Fitting a minibinder to an Agrococcus antitoxin-domain protein

An arginine stands out from one of the target's helices, offering a positive charge at its tip and a long, greasy stem beneath. Beside it lies a patch of alanine, isoleucine and valine. The target is an antitoxin Xre/MbcA/ParS-like toxin-binding domain-containing protein from Agrococcus, possibly just one domain of it, and the binder is a helical miniprotein of 63 residues.

Target sequence: MTMQLDLDAAVRESEDARLRIAVASLGSPAAFALLAGVHRSQPTRWLKHQGRPSAATQRLVDDVALVATKFVRVWPAEVFQDWLDGSNAFLAGASPKECLRAGRASDVLAALEGELAGVYA

Starting binder: DEEIEILLEKLKESKDEEERKKIIEELKKIFKEEGYDKDEVAALAFKYLGDEDLIAEILRAFS

Every structure and binding outcome here comes from computation, not from experiment.

That arginine is the target's Arg20, and the binder meets it with Lys38, Asp39 and Ala42 from helix 3 and Leu59 from helix 4. Each step makes one or more replacements in the reference, meaning the best design so far.

The first step is K38D. The binder's Lys38 rests against the target's Arg20, putting like charges close together. When the replacement is modeled, the complex is destabilized. The variant has no reliable pose, so its contacts cannot be read. Aspartate offers the complementary charge, but it may be too short to supply the packing that lysine does.

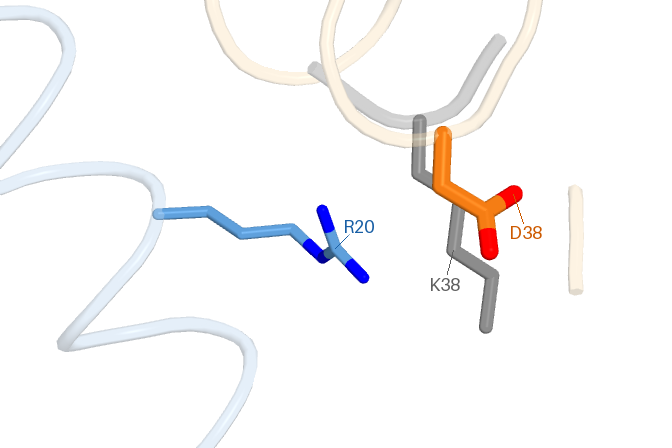
K38D overlaid on the reference pose near Arg20, with the old side chain gray, the new one orange and target residues blue. The close-ups each come from a single predicted structure, whose polar contacts are dashed; some don't hold up in repeat predictions, and the text doesn't count them.

Next comes F46H. The binder's Phe46 lies across the target's Ala24, Ser25, Ala68, Val72 and Ala77. With histidine there, predicted binding comes out far weaker than for the reference, and the binder's placement becomes uncertain. This mostly nonpolar patch probably suits a large hydrophobic ring better than a smaller one whose nitrogens need hydrogen-bond partners.

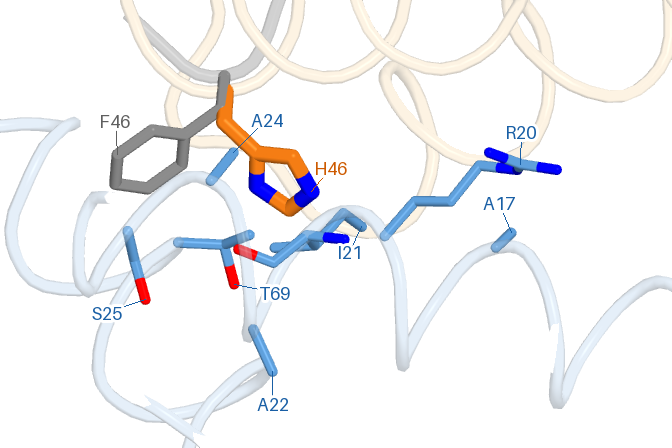
F46H overlaid on the reference pose, with target residues including Ile21, Ala24, Ser25 and Thr69.

K38Q/A43V changes the lysine beside the target's Arg20 along with an alanine that only grazes the target's Ala24. Adding the pair to the binder should make binding much weaker. No dependable pose emerges. Losing lysine's reach or crowding the helix with a branched valine could each be responsible, and this step cannot separate them.

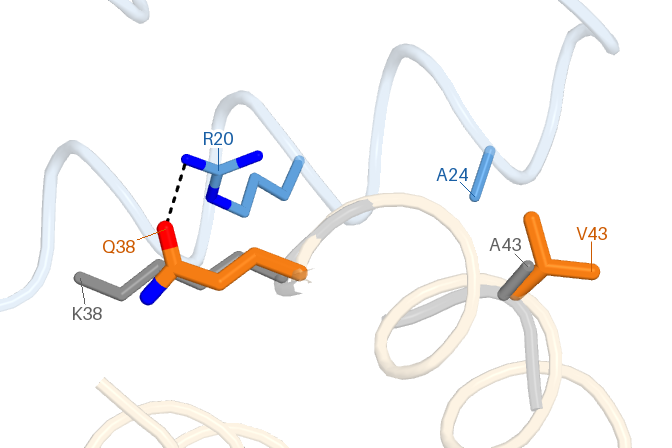
K38Q/A43V with the target's Arg20 and Ala24.

A56I enlarges a helix 4 residue that just brushes the target's Ala17. In this variant, predicted recognition of the target is greatly improved, and it becomes the reference. Ile56 now packs against Ala17, while the binder's Glu52 gives up contacts with the target's Ile21, Ala65 and Leu66. A small target side chain leaves room above it, and isoleucine likely fills that room with nonpolar surface.

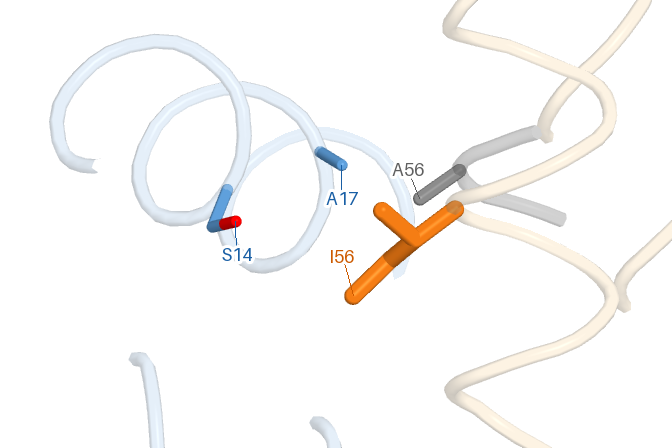
A56I with the target's Ser14 and Ala17.

The binder is next altered by K12I/L49A. Lys12 lightly touches the target's Val72 and Arg73, and Leu49 skims Val72. The modeled grip is loosened considerably. Neither new residue keeps a steady hold on the target, and the binder's Phe46 loses its contact with Ala24. The old residues may help position the ring, though their separate roles are unknown.

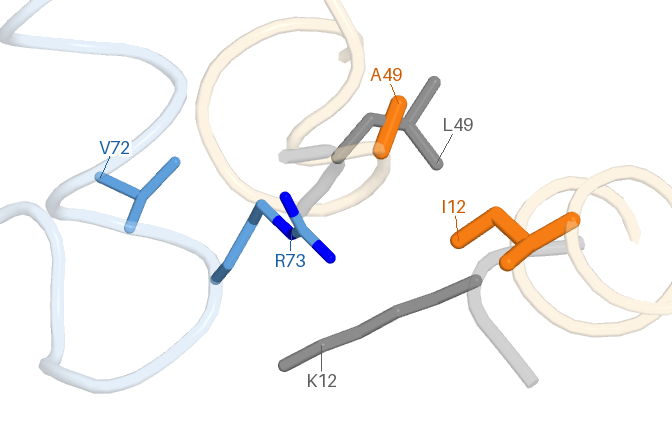
K12I/L49A with the target's Val72 and Arg73.

D1S/E2R changes the binder's first two residues, neither of which is in steady contact with the target. The pair is expected to improve binding and is carried forward. Ser1 and Arg2 stay clear of the target too, so contacts do not explain the gain. An effect of overall charge is possible, since two acidic groups go and a basic one arrives.

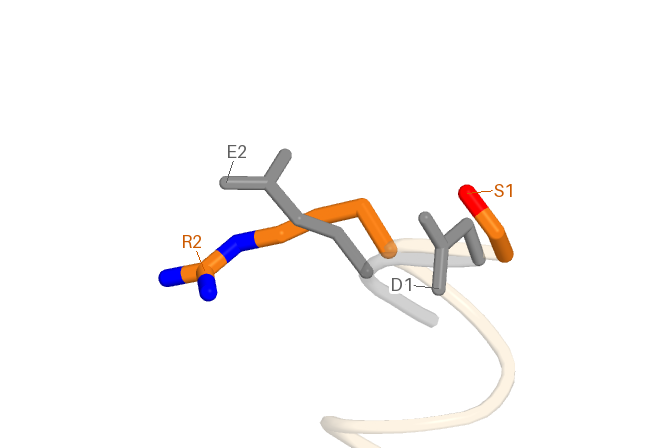
D1S/E2R, with no target residue close enough to be drawn.

K38Y puts an aromatic ring in place of the lysine lying against the target's Arg20. When it is modeled, the complex is strongly destabilized, and no trustworthy pose is found. Tyrosine can stack with arginine, but its rigid bulk may fit poorly here. Together with the aspartate result, this suggests that the position favors a long, flexible side chain.

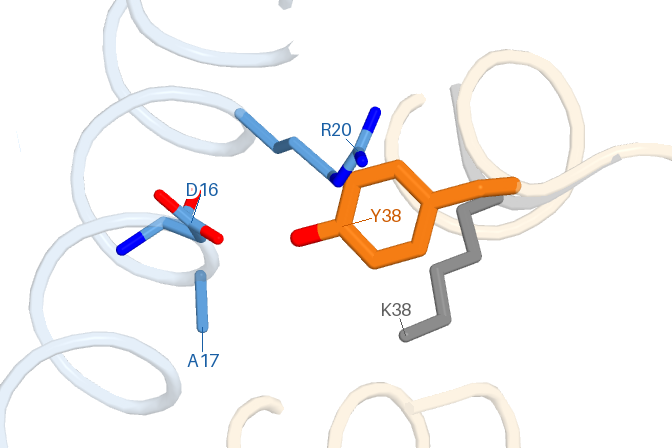
K38Y overlaid on the reference pose, with the target's Asp16, Ala17 and Arg20.

F62V shrinks a residue near the end of helix 4 that has no lasting contact with the target. With valine, computed binding comes out stronger than for the reference, and the replacement is kept. Val62 makes no steady contact either, so the interface offers no explanation.

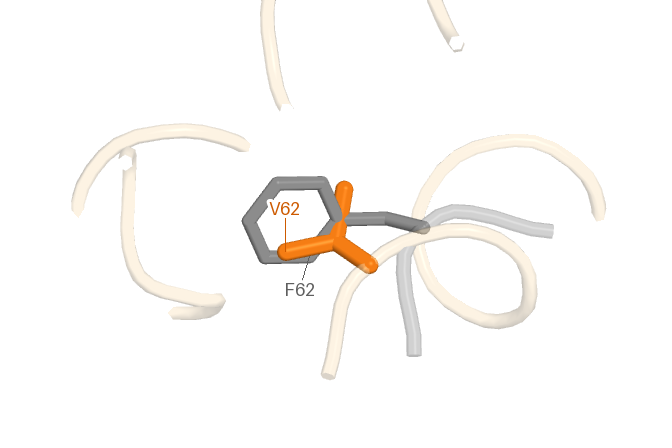
F62V, with no target residue near enough to be shown.

D39E/I55V/R60K makes three conservative replacements. The binder's Asp39 forms a salt bridge with Arg20, Ile55 sits against Ile21, and Arg60 both packs and pairs its charge with Glu13. Adding the trio should make binding far weaker. Yet Glu39 keeps the bridge, Val55 still reaches Ile21, and Lys60 stays against Glu13, trading its bridge for a hydrogen bond to the target's Ser14. These contacts hardly account for so large a drop, though a longer acid or a smaller hydrophobe could fit less snugly.

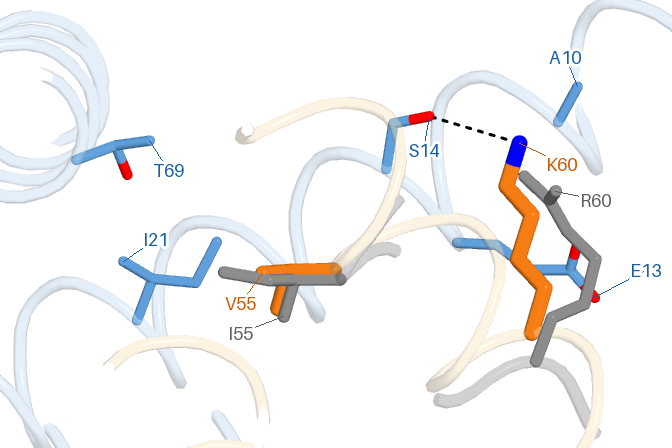
The I55V and R60K replacements, with target residues including Glu13, Ser14 and Ile21.

R60K is then tried alone, replacing the arginine paired with the target's Glu13. In this variant, predicted recognition is about equal to that of the reference, which stays in place. Lys60 again lies on Glu13 and hydrogen bonds to Ser14, and the binder's Glu52 regains a hydrogen bond to the backbone of Leu66. These bonds may offset the lost bridge. The previous drop therefore probably involves D39E, I55V or both.

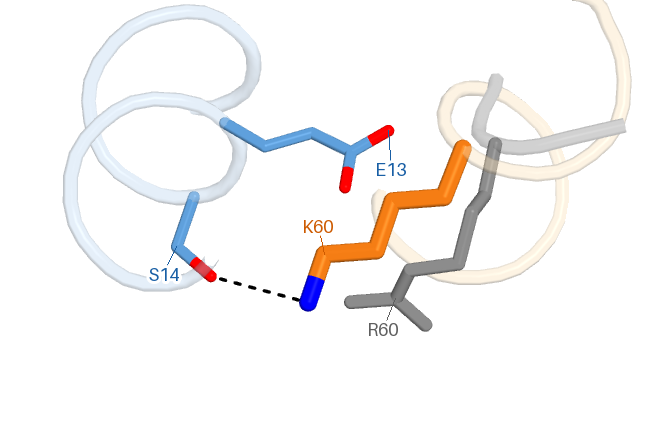
R60K with the target's Glu13 and Ser14.

The binder is altered by F46K, replacing the ring that covers the patch around the target's Ala68, Val72 and Ala77. Its predicted grip is loosened sharply, and it finds no convincing pose. Lysine lacks the ring's broad face and brings a charge that is costly to bury. As with histidine, the likely problem is a polar group on a nonpolar surface.

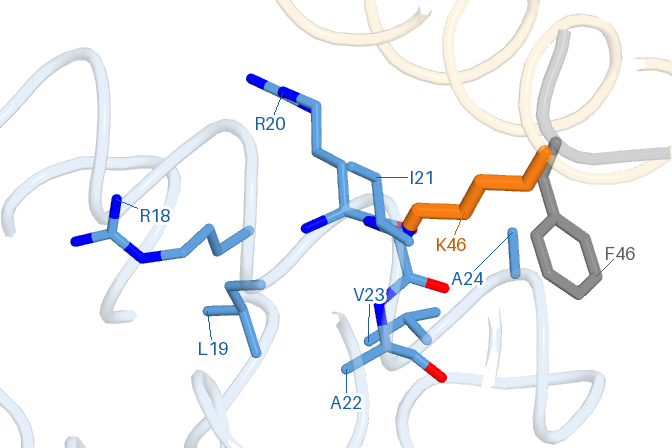
F46K overlaid on the reference pose, with target residues including Arg20, Ile21 and Ala24.

A43I enlarges the binder alanine that grazes the target's Ala24. It is expected to weaken binding. Ile43 does pack against Ala24, so a new contact is no guarantee of a better design. Unlike position 56, this spot may have little room to spare, which would also fit the earlier variant containing Val43.

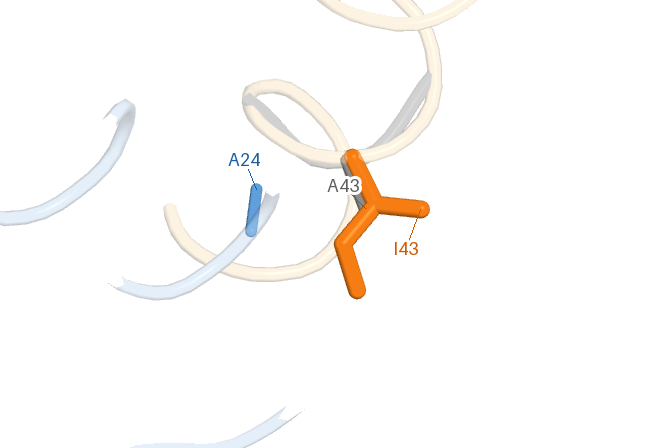
A43I with the target's Ala24.

E52Q removes the charge from a binder glutamate that leans on the target's Arg18. When it is modeled, the complex is essentially unaffected, and the reference keeps Glu52. Glutamine leans on Arg18 in the same way. The two side chains are nearly the same shape, which suggests that shape counts for more than charge here.

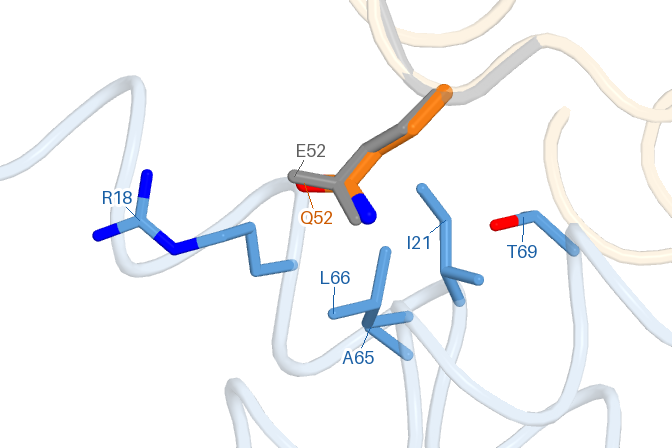
E52Q with the target's Arg18, Ile21, Ala65, Leu66 and Thr69.

K38D/G50N changes the lysine against the target's Arg20 and a loop glycine whose backbone hydrogen bonds to the target's Arg73. With both, predicted binding comes out far weaker than for the reference. Asp38 does form a salt bridge with Arg20, but Asn50 merely rests on Arg73 without the backbone bond, and the binder's Arg60 loses its bridge to Glu13. Glycine may allow a loop shape that asparagine disturbs. Since K38D was already unfavorable alone in the starting design, the loss cannot be pinned on G50N.

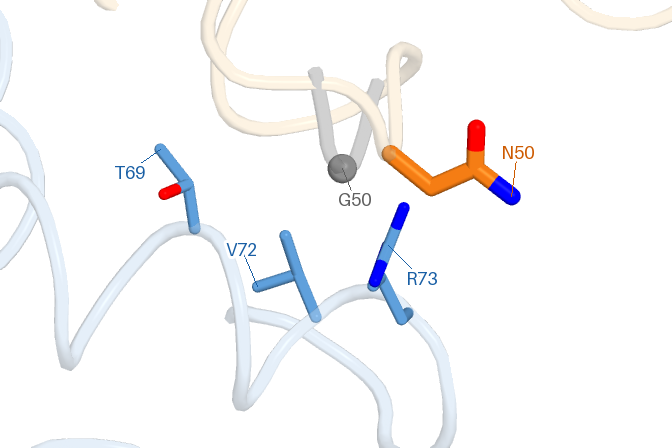
The G50N replacement with the target's Thr69, Val72 and Arg73.

E52F/I55G changes the helix 4 residues that sit on the target's Arg18 and Ile21, respectively. Adding the pair should make binding much weaker. The pose is too uncertain to interpret. Glycine removes the side chain covering Ile21 and tends to destabilize helices, while phenylalanine brings bulk to a partly polar spot. Either could be the cause.

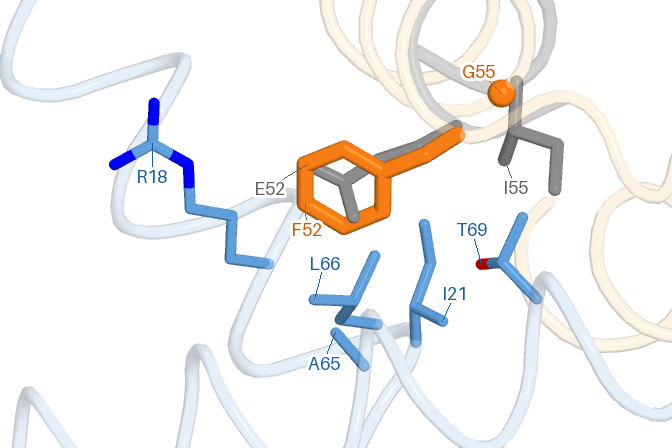
E52F/I55G with the target's Arg18, Ile21, Ala65, Leu66 and Thr69.

K28A/D37S/R60K combines replacements at two residues that have no steady target contact with one at the arginine paired with Glu13. In this variant, predicted recognition is improved, and all three pass into the reference. Ala28 and Ser37 remain off the interface, and Lys60 hydrogen bonds to the target's Ser14. The binder's Phe46 picks up Thr69, and Glu52 bonds to the backbone of Leu66. R60K alone made little difference, so the others may help indirectly, but no single replacement can be credited.

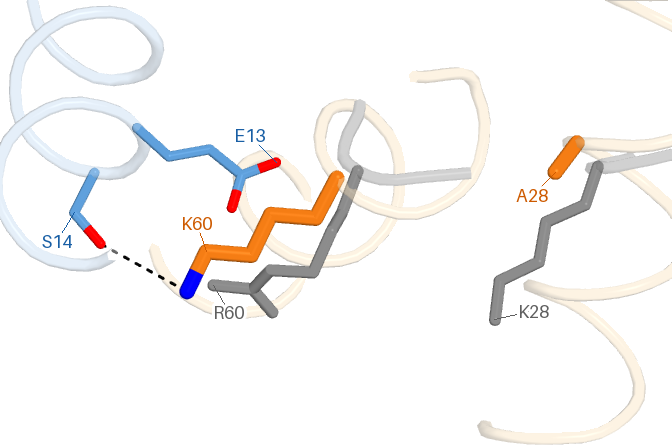
The K28A and R60K replacements, with the target's Glu13 and Ser14.

The binder is then altered by A42L/D51F/K60I. Ala42 sits against the target's Arg20, Asp51 barely reaches Thr69, and Lys60 engages Glu13 and Ser14. The computed grip is loosened greatly, with no reliable pose remaining. Leucine may crowd Arg20, phenylalanine may disrupt the loop, and isoleucine cannot make lysine's side-chain hydrogen bond. Their shares of the loss are unknown.

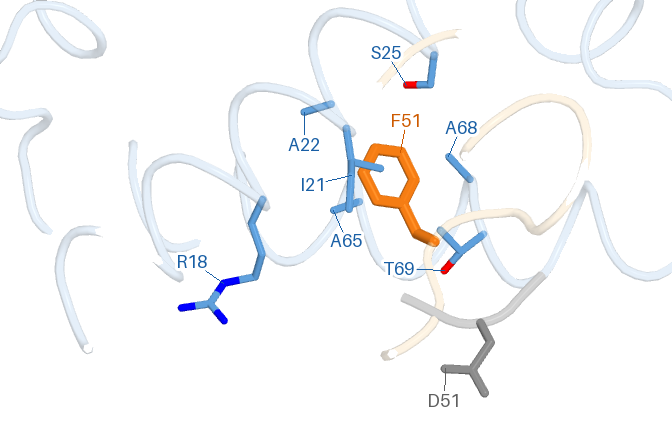
The D51F replacement overlaid on the reference pose, with target residues including Ile21, Ala65 and Thr69.

E52Q/E57A neutralizes two binder glutamates. Glu52 now touches the target's Arg18 and Thr69 and hydrogen bonds to the backbone of Leu66, while Glu57 has no consistent contact. The pair is expected to leave binding about as it is, and is not kept. Gln52 retains the packing without the hydrogen bond, and Ala57 stays away from the target. Again, the charge at position 52 seems dispensable.

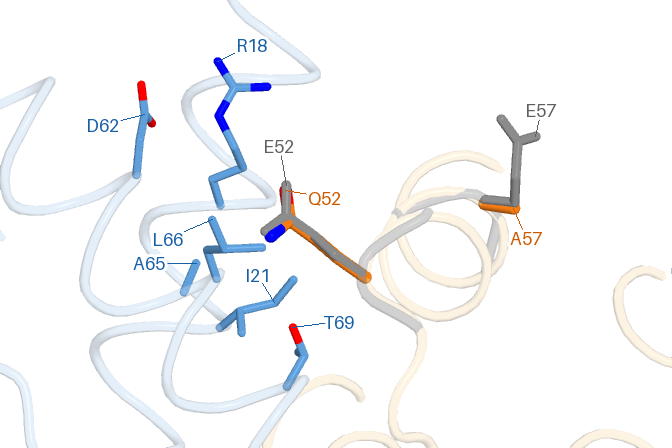
E52Q/E57A with target residues including Arg18, Leu66 and Thr69.

D39N swaps the binder aspartate that bridges to the target's Arg20 for its neutral counterpart. When it is modeled, the complex is destabilized. Asn39 still hydrogen bonds to Arg20, but the charge pairing is gone, as is the bond from the binder's Glu52 to Leu66. Because the side chain's shape hardly changes, the charge itself probably matters here.

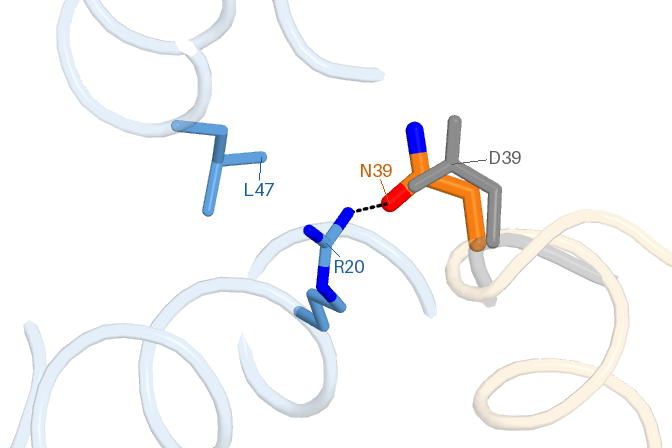
D39N with the target's Arg20 and Leu47.

The best design overall carries D1S/E2R/K28A/D37S/A56I/R60K/F62V. It has a confidently modeled interface and is predicted to bind far better than the starting binder.

Final binder: SREIEILLEKLKESKDEEERKKIIEELAKIFKEEGYSKDEVAALAFKYLGDEDLIIEILKAVS

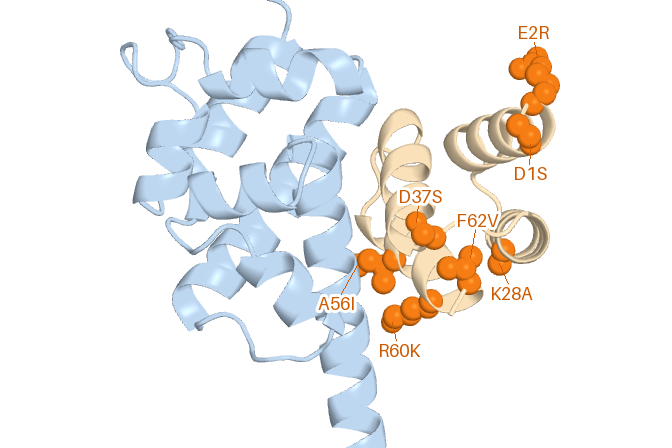
The whole final complex, with the target pale blue, the binder pale orange and the side chains that differ from the start as orange spheres.

For this target, the predictions favor a hydrophobic center with a few well-placed polar groups around it. The binder's position 46 wants a large nonpolar ring over the target's Ala68, Thr69, Val72 and Ala77. Isoleucine at 56 covers Ala17 and gives the largest predicted gain from a single replacement. Ile55 on the target's Ile21 and Leu59 on Ala17 and Arg20 extend that surface, though neither was tested alone.

Around the target's Arg20, the predictions favor a negatively charged aspartate at binder position 39 and, despite the like charge, a long, flexible lysine at 38. Position 52 takes glutamate or glutamine, and position 60 takes arginine or lysine beside the target's Glu13. Ala42 and the Gly50 whose backbone bonds to Arg73 seem worth keeping, although they were only changed in combinations. The modeled results argue against polar or charged side chains at 46, bulk at 43, a neutral residue at 39, and judging a replacement solely by the contact it adds.